User: This site poses a mixed problem. It is a helical surface with a broad aromatic patch, surrounded by acidic and basic side chains, so a binder must cover greasy area without burying unpaired charge. The target is a carboxymuconolactone decarboxylase family protein from Nonomuraea, and the binder is a nanobody. Here are the two sequences.
Target: MTEMHFADLWSRDSLSFRDRRLLLLGLFVGQGGLDEEIAVQLDAALRAGELSVEEARELVAFLTHYAGWARGARLNAQLENLVDGLSQG
Starting nanobody: QVQLQESGGGLVQAGGSLRVSCAASGRISSRYVVAWFRQAPGKEREFLAAMFSRYLIVYGDSVRGRFTISRDYAKNSVDLQLDGLRPEDTAVYYCAAGKNVTSYDDEDEWDYWGQGTQVTVSS

In silico complex, binder last:
Amino acid sequence: MTEMHFADLWSRDSLSFRDRRLLLLGLFVGQGGLDEEIAVQLDAALRAGELSVEEARELVAFLTHYAGWARGARLNAQLENLVDGLSQG
Amino acid sequence: QVQLQESGGGLVQAGGSLRVSCAASGRISSRYVVAWFRQAPGKEREFLAAMFSRYLIVYGDSVRGRFTISRDYAKNSVDLQLDGLRPEDTAVYYCAAGKNVTSYDDEDEWDYWGQGTQVTVSS
């Protein structure tokens, strides 16, 4: 694992950047205690246009059903804080 | 500062319906969750419902299926439709708004509270 370069994994084309973001988000939310890692992936996905805001909100609801309420509510707070920073209001 | 104002309370017969509304004095960004609570005399404040997004809504167990939280875009309010009212639903109904809410039934997680609207259900 430690000899595998992250740049190599992200350069492959059988999974899109969006696919990999969704996989990482599910993994990090499911593990818990990874708020910083979650924020990095959400921000990247939104800024790159890999997820729309509406898709991200559906993702939060989806993951809440599988990861439980506490983690889902935390994910919702992280998402909406990022969305507020993107909107000019 | 956000100021919340409830409206729509009143006296209603058992089995009846009311709609209570929560309006804010300023624009509430999407990072604020809006919730409804109620408090009957001599009881602790009870969580009823919260709208985290249009995709993520939570209801308290005692009111599931009878109360419905929704956003009224024309009024820019978060409303609670109270159906099948019973005398035990008599209480002051409060709206609250908070950010970073993770324990929705914990009163301390909510930053702003309205003054409340009285709902009285007669038998």
How far can we trust what follows?

Advisor: Treat it all as prediction: the structures and the binding outcomes here alike come from computation, and nothing was measured. In the starting model, the binder's CDR2 covers the target's Trp69 with Phe52, Leu56 and Val58, while Arg54 forms a salt bridge with target Glu54. CDR1 and CDR3 reach the surface on either side. That design is our first reference.

User: Step 1 makes two changes, Ser30Lys in CDR1 and Tyr104Val in CDR3. Is the result a worse binder than the reference?

Advisor: Yes, it is predicted to bind far worse, so the reference stays. In the reference, Ser30 hydrogen-bonds to target Glu80 and Tyr104 lies against Trp69. The model finds no reliable placement for the changed binder, so its new contacts can't be read. Losing an aromatic ring beside Trp69 may matter, but the pair doesn't show which change is responsible.

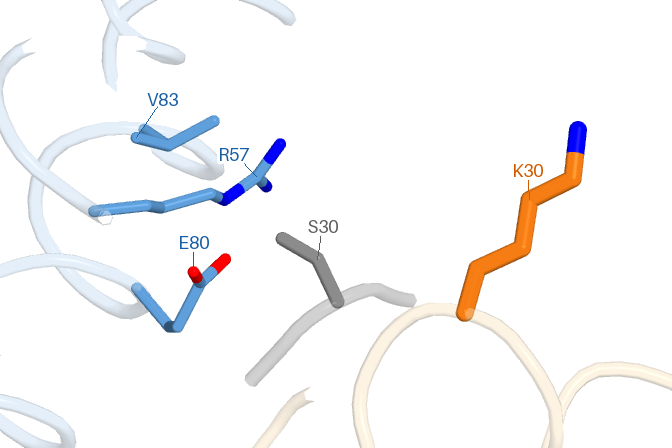
Close-up of Ser30Lys near target residues Arg57, Glu80 and Val83, with the old side chain gray, the new one orange and the target's residues blue. The close-ups each come from a single predicted structure, whose polar contacts are dashed; the text counts only contacts that most of the models share.

User: Step 2 changes three CDR3 residues: Lys99Val, Val101Ala and Tyr104Pro. Is that favourable for binding the target?

Advisor: Neutral, by prediction: neither favourable nor harmful, and the reference is kept. Lys99 had no steady partner, and Val99 only grazes target Ala77. Ala101 gains a hydrogen bond from its backbone to Trp69, and Pro104 still touches that tryptophan. Thr102 loses its contact with Ala73, and Leu56 its contact with Trp69. Gains and losses may roughly cancel.

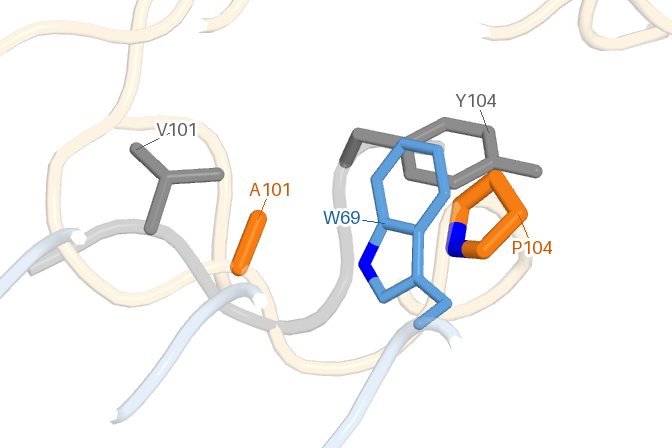
Close-up of Val101Ala and Tyr104Pro beside target Trp69.

User: Step 3 turns to CDR2, with Phe52Ile and Ser53Asn. True or false: relative to the reference, these changes would favor binding.

Advisor: True, as predicted; this becomes the new reference. Ile52 keeps Phe52's contacts with Trp69 and Asn76. Ser53 had no steady contact, whereas the side chain of Asn53 hydrogen-bonds to the backbone of target Arg57. That added polar contact is a plausible reason for the gain, though the two changes were not separated.

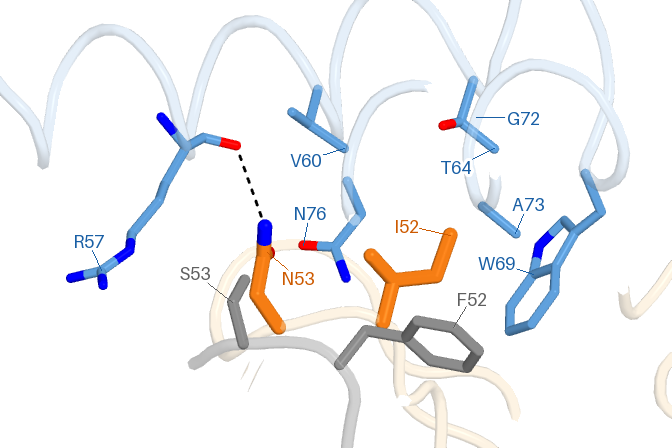
Close-up of Phe52Ile and Ser53Asn among target residues Arg57, Val60, Thr64, Trp69, Gly72, Ala73 and Asn76.

User: Step 4 is a single change in CDR1, Ser30Lys, now on the new reference. Does it damage binding?

Advisor: It doesn't; binding is predicted to improve, and Lys30 is carried forward. Ser30 hydrogen-bonded to Glu80 and, through its backbone, to Asn76. Lys30 keeps the backbone bond and forms salt bridges with target Glu80 and Asp84. It also comes near Arg57, a like charge, but pairing with two acids probably outweighs that. Here the change stands alone, so the gain belongs to it.

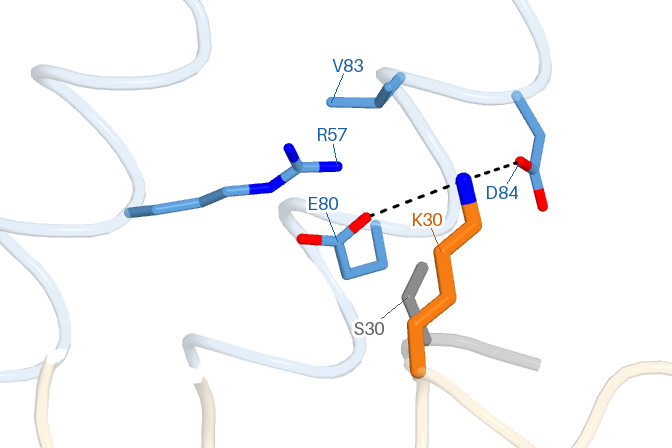
Close-up of Ser30Lys near target residues Arg57, Glu80, Val83 and Asp84.

User: Step 5 pairs Arg31Lys in CDR1 with Tyr55Arg in CDR2. Is this a worse binder than the reference?

Advisor: Yes, the prediction is far worse, and the reference stands. Arg31 makes a salt bridge with target Asp84 and a hydrogen bond to Asn81. Tyr55 hydrogen-bonds to Glu54 and lies against Arg57 and Glu58. The changed binder has no dependable modelled position. Arg55 would bring positive charge towards Arg57, a possible problem, but the pair leaves the cause open.

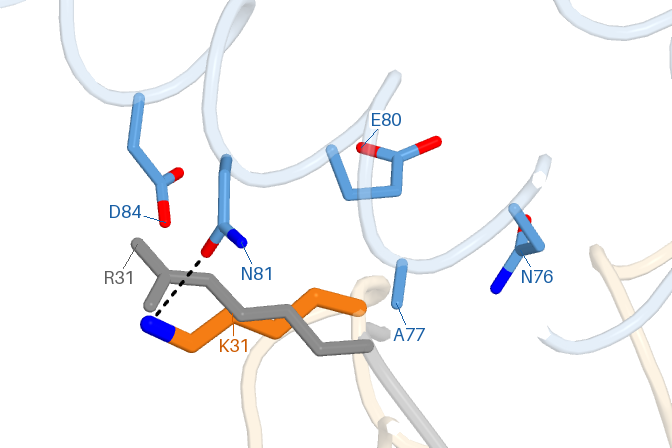
Close-up of Arg31Lys near target residues Asn76, Ala77, Glu80, Asn81 and Asp84.

User: Step 6 combines Tyr55Arg and Leu56Ile in CDR2 with Tyr104Pro in CDR3. Would you call that favourable?

Advisor: No, unfavourable: predicted binding is far weaker, and nothing is carried forward. Tyr55 has the contacts just described, Leu56 fills space against Ala61, Thr64 and Trp69, and Tyr104 touches Trp69. Again the model gives no trustworthy pose. All three changes alter side chains already in contact, which may be why the loss is large, but it can't be divided among them.

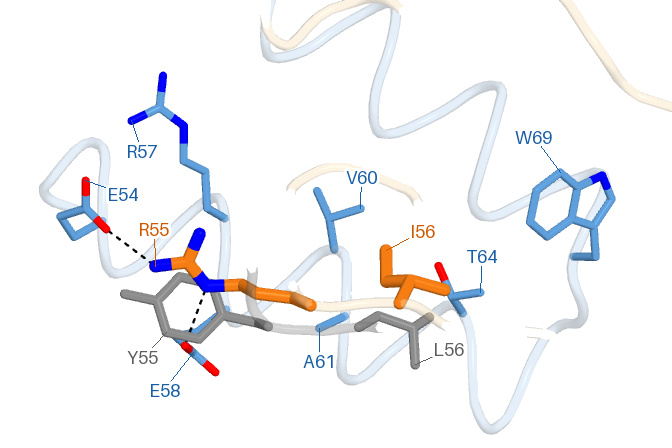
Close-up of Tyr55Arg and Leu56Ile among target residues Glu54, Arg57, Glu58, Val60, Ala61, Thr64 and Trp69.

User: Step 7 makes Tyr32His in CDR1 and Tyr104Arg in CDR3. True or false: these would favor binding.

Advisor: False; they are predicted to disfavor it strongly, so the reference remains. Tyr32 had only a marginal contact with Asn76, and His32 has none that is steady. Arg104 still lies against Trp69, but Lys30 loses its salt bridges with Glu80 and Asp84, and Leu56 loses Trp69. Those losses probably contribute, although neither change is isolated.

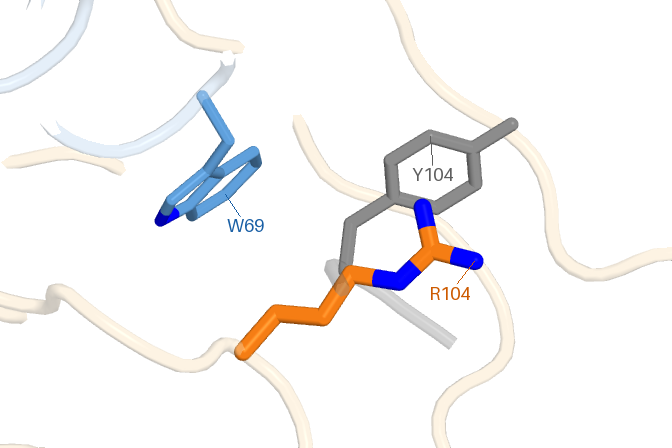
Close-up of Tyr104Arg beside target Trp69.

User: Step 8 puts serine back with Lys30Ser in CDR1 and adds Asn100Val in CDR3. Does that damage binding?

Advisor: It does; binding is predicted to suffer, and the reference keeps Lys30 and Asn100. Ser30 can hydrogen-bond to Arg57 and Glu80, but the lysine's salt bridges with Glu80 and Asp84 are gone. Asn100 hydrogen-bonded to target Arg74, while Val100 merely grazes Ala77. Trading charged and polar partners for weaker contacts would fit the decline, with the shares unknown.

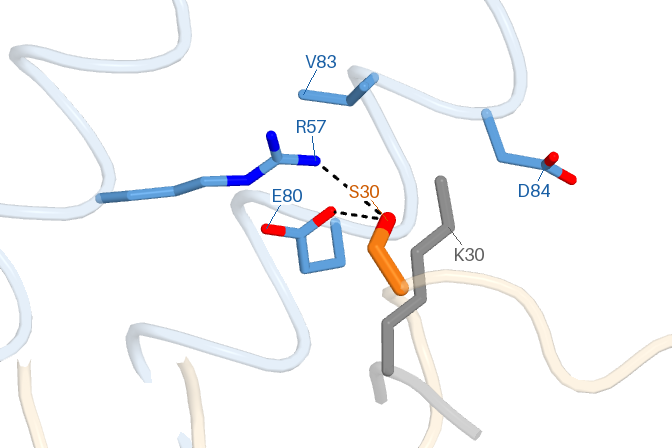
Close-up of Lys30Ser near target residues Arg57, Glu80, Val83 and Asp84.

User: Step 9 is one change in CDR2, Ile52Asp. Is the result a worse binder than the reference?

Advisor: Yes, far worse by prediction, and Ile52 stays. Ile52 sits against target Thr64, Trp69 and Asn76. No reliable pose emerges with Asp52, so its contacts are unknown. The likely reason is that a negative charge suits the greasy surface of Trp69 poorly. With only one change made, the loss can be assigned to it.

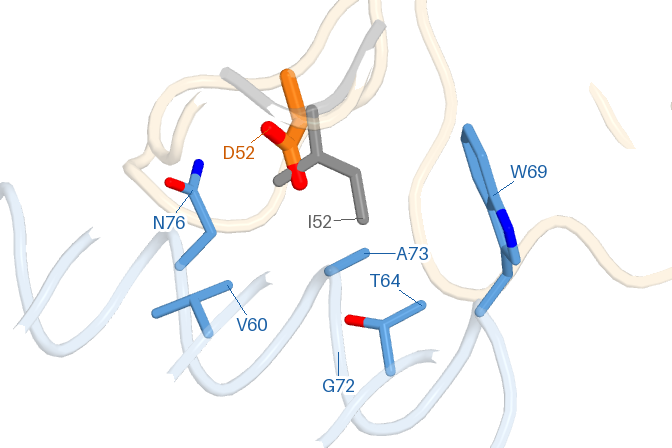
Ile52Asp, laid onto the earlier design's pose, near target residues Val60, Thr64, Trp69, Gly72, Ala73 and Asn76.

User: Step 10 has two CDR2 changes, Ile52Leu and Tyr55Gly. Is this favourable for binding?

Advisor: No, unfavourable; the predicted loss is large and the reference is unchanged. Leu52 remains greasy, but Gly55 has no side chain with which to replace the tyrosine's hydrogen bond to Glu54 or its cover over Arg57 and Glu58. That missing side chain is a reasonable suspect. Still, the model offers no firm pose, and the effect of Leu52 alone is unknown.

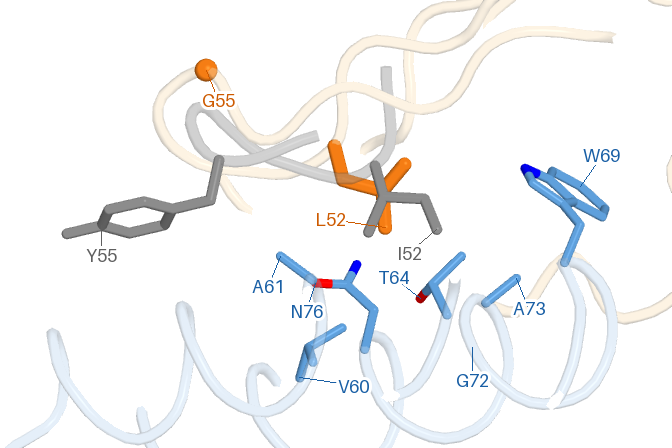
Close-up of Ile52Leu and Tyr55Gly among target residues Val60, Ala61, Thr64, Trp69, Gly72, Ala73 and Asn76.

User: Step 11 changes Arg31Lys in CDR1, plus Lys99Val and Thr102Glu in CDR3. True or false: the trio would favor binding.

Advisor: True, according to the prediction, and all three enter the new reference. Thr102 made only slight contact, whereas Glu102 forms a salt bridge with target Arg74 and rests on Ala70. There are costs: Lys31 lacks the arginine's salt bridge with Asp84, and Lys30 loses its own with Glu80 and Asp84. The new opposite-charge pair at 102 may drive the gain, but the trio doesn't prove it.

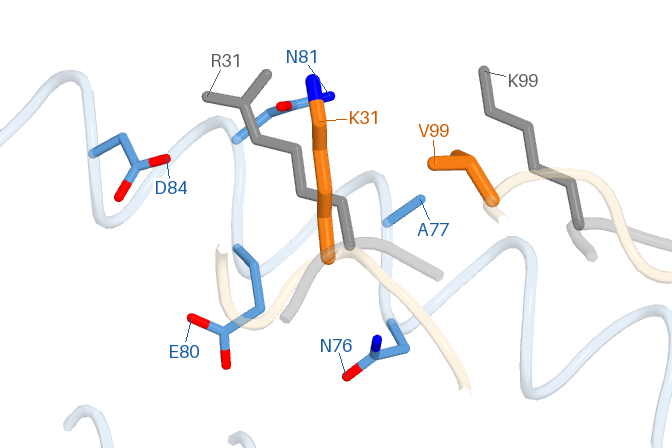
Close-up of Arg31Lys and Lys99Val near target residues Asn76, Ala77, Glu80, Asn81 and Asp84.

User: Step 12 is Leu56Ile alone, in CDR2. Does so small a change damage binding?

Advisor: It does; predicted binding drops sharply, so Leu56 stays. Ile56 still touches Ala61, Thr64 and Trp69, but loses His65. Nearby, Asn53 loses its bond to the Arg57 backbone and Tyr55 loses its bond to Glu54. The two side chains are equal in size but branch differently, so isoleucine may fit less well here. The change is isolated, so the loss is its own.

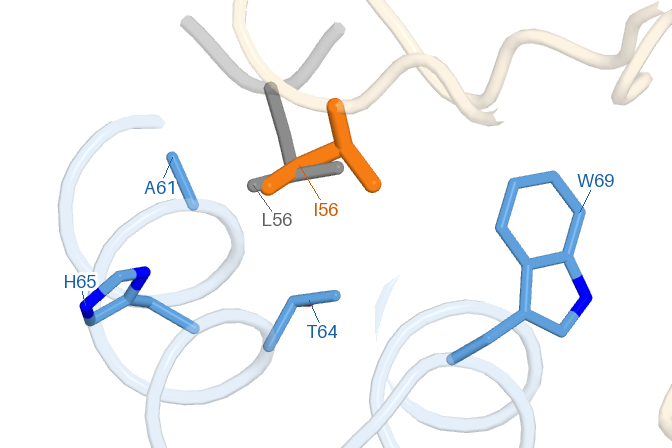
Close-up of Leu56Ile near target residues Ala61, Thr64, His65 and Trp69.

User: Step 13 takes Leu56Ile with Val58Asn in CDR2 and Asp106Asn in CDR3. Is this a worse binder than the reference?

Advisor: Yes, it is expected to bind far worse, and the reference holds. Ile56 again loses His65. Asn58 still touches Trp69, as Val58 did, though a polar side chain is probably less at home there. Residue 106 has no steady target contact before or after. Leu56Ile was harmful alone; what the other two add is unclear.

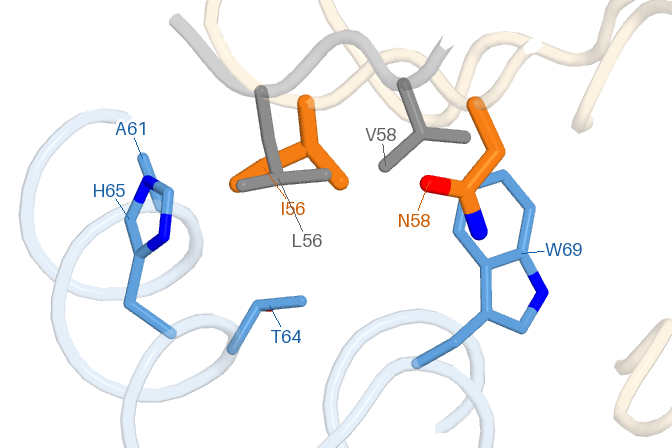
Close-up of Leu56Ile and Val58Asn near target residues Ala61, Thr64, His65 and Trp69.

User: Step 14 joins Leu56Ile to Val101Ala in CDR3. Is that favourable?

Advisor: No, unfavourable, with a plain predicted loss, and the reference is kept. This time Ile56 retains His65 but loses Trp69, the aromatic surface that Leu56 covers. Ala101 keeps the backbone hydrogen bond to Trp69 that Val101 makes. Weaker cover of the tryptophan by residue 56 is therefore the likelier reason, though the pair is not separated.

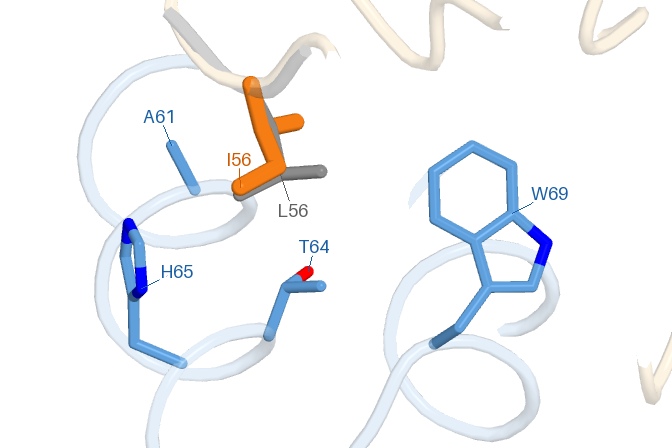
Close-up of Leu56Ile near target residues Ala61, Thr64, His65 and Trp69.

User: Step 15 is Tyr104Pro in CDR3, by itself. True or false: it would favor binding.

Advisor: False; it is predicted to disfavor binding strongly, so Tyr104 remains. Pro104 still touches Trp69, and the only other listed loss is Tyr55's contact with Glu54. Those contacts don't explain so large a drop. Proline was also tolerated within the trio of step 2, so its effect seems to depend on the surrounding design.

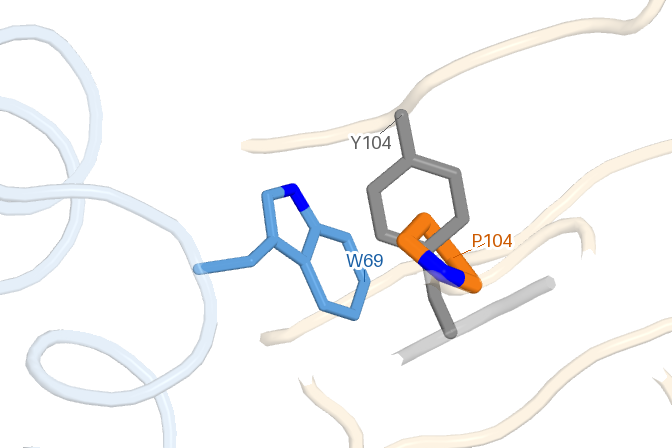
Close-up of Tyr104Pro beside target Trp69.

User: Step 16 changes Lys30His and Lys31Tyr in CDR1, and Glu102Ile in CDR3. Does this damage binding?

Advisor: It does; binding is predicted to suffer, and the reference is retained. His30 keeps the backbone bond to Asn76, and Tyr31 gains one there while covering Ala77. Arg27 even picks up a salt bridge with Asp84. But Ile102 can't replace the salt bridge between Glu102 and Arg74, which probably costs something. The three effects remain entangled.

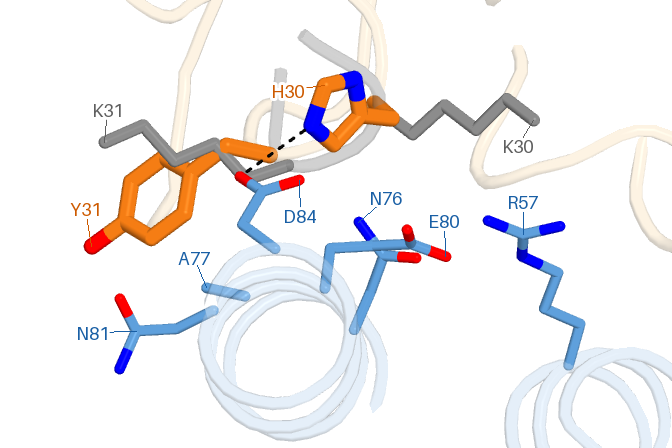
Close-up of Lys30His and Lys31Tyr near target residues Arg57, Asn76, Ala77, Glu80, Asn81 and Asp84.

User: Which design is the best overall, then?

Advisor: The reference set at step 11. It carries Ser30Lys, Arg31Lys, Phe52Ile, Ser53Asn, Lys99Val and Thr102Glu, and is predicted to bind far better than the start, with moderate confidence in its modelled interface.
Final nanobody: QVQLQESGGGLVQAGGSLRVSCAASGRISKKYVVAWFRQAPGKEREFLAAMINRYLIVYGDSVRGRFTISRDYAKNSVDLQLDGLRPEDTAVYYCAAGVNVESYDDEDEWDYWGQGTQVTVSS

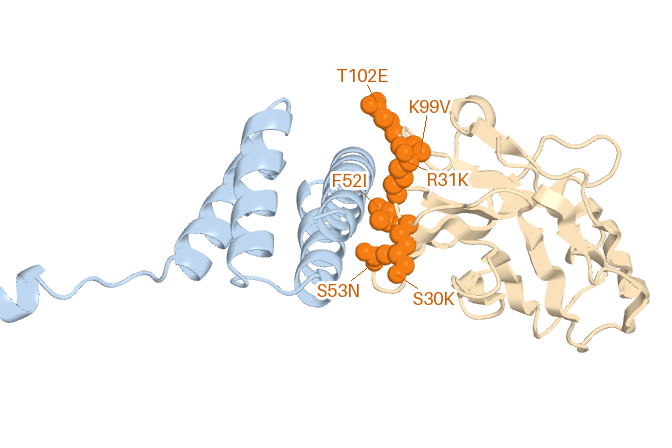
The whole final complex, with the target pale blue, the binder pale orange, and the side chains that differ from the start shown as orange spheres.

User: What does this target want from a binder?

Advisor: The predictions favor a greasy CDR2 centre over Trp69, framed by polar and charged contacts. At 56, keep leucine: isoleucine lost every time, including alone. At 52, isoleucine serves well and aspartate is to be avoided; leucine was tried only alongside the loss of Tyr55. Val58 also covers Trp69, and asparagine there was never tested alone.

Around that centre, Asn53 can reach the Arg57 backbone, and Arg54 pairs with Glu54 throughout, though it was never varied. Tyr55 looks worth keeping, since arginine and glycine appeared only in heavily losing combinations, but neither was isolated.

In CDR1, lysine at 30 beat serine in a direct comparison, and the acids Glu80 and Asp84 lie within its reach. Position 31 is less settled: lysine appeared in both a winning and a losing group.

In CDR3, an acidic side chain at 102 suits Arg74, though its benefit was seen only in company. Tyr104 is the safer choice beside Trp69: proline alone was costly in the later design, despite being neutral in the early trio. Above all, avoid placing a negative charge against the tryptophan, and don't assume that a surviving contact means surviving affinity.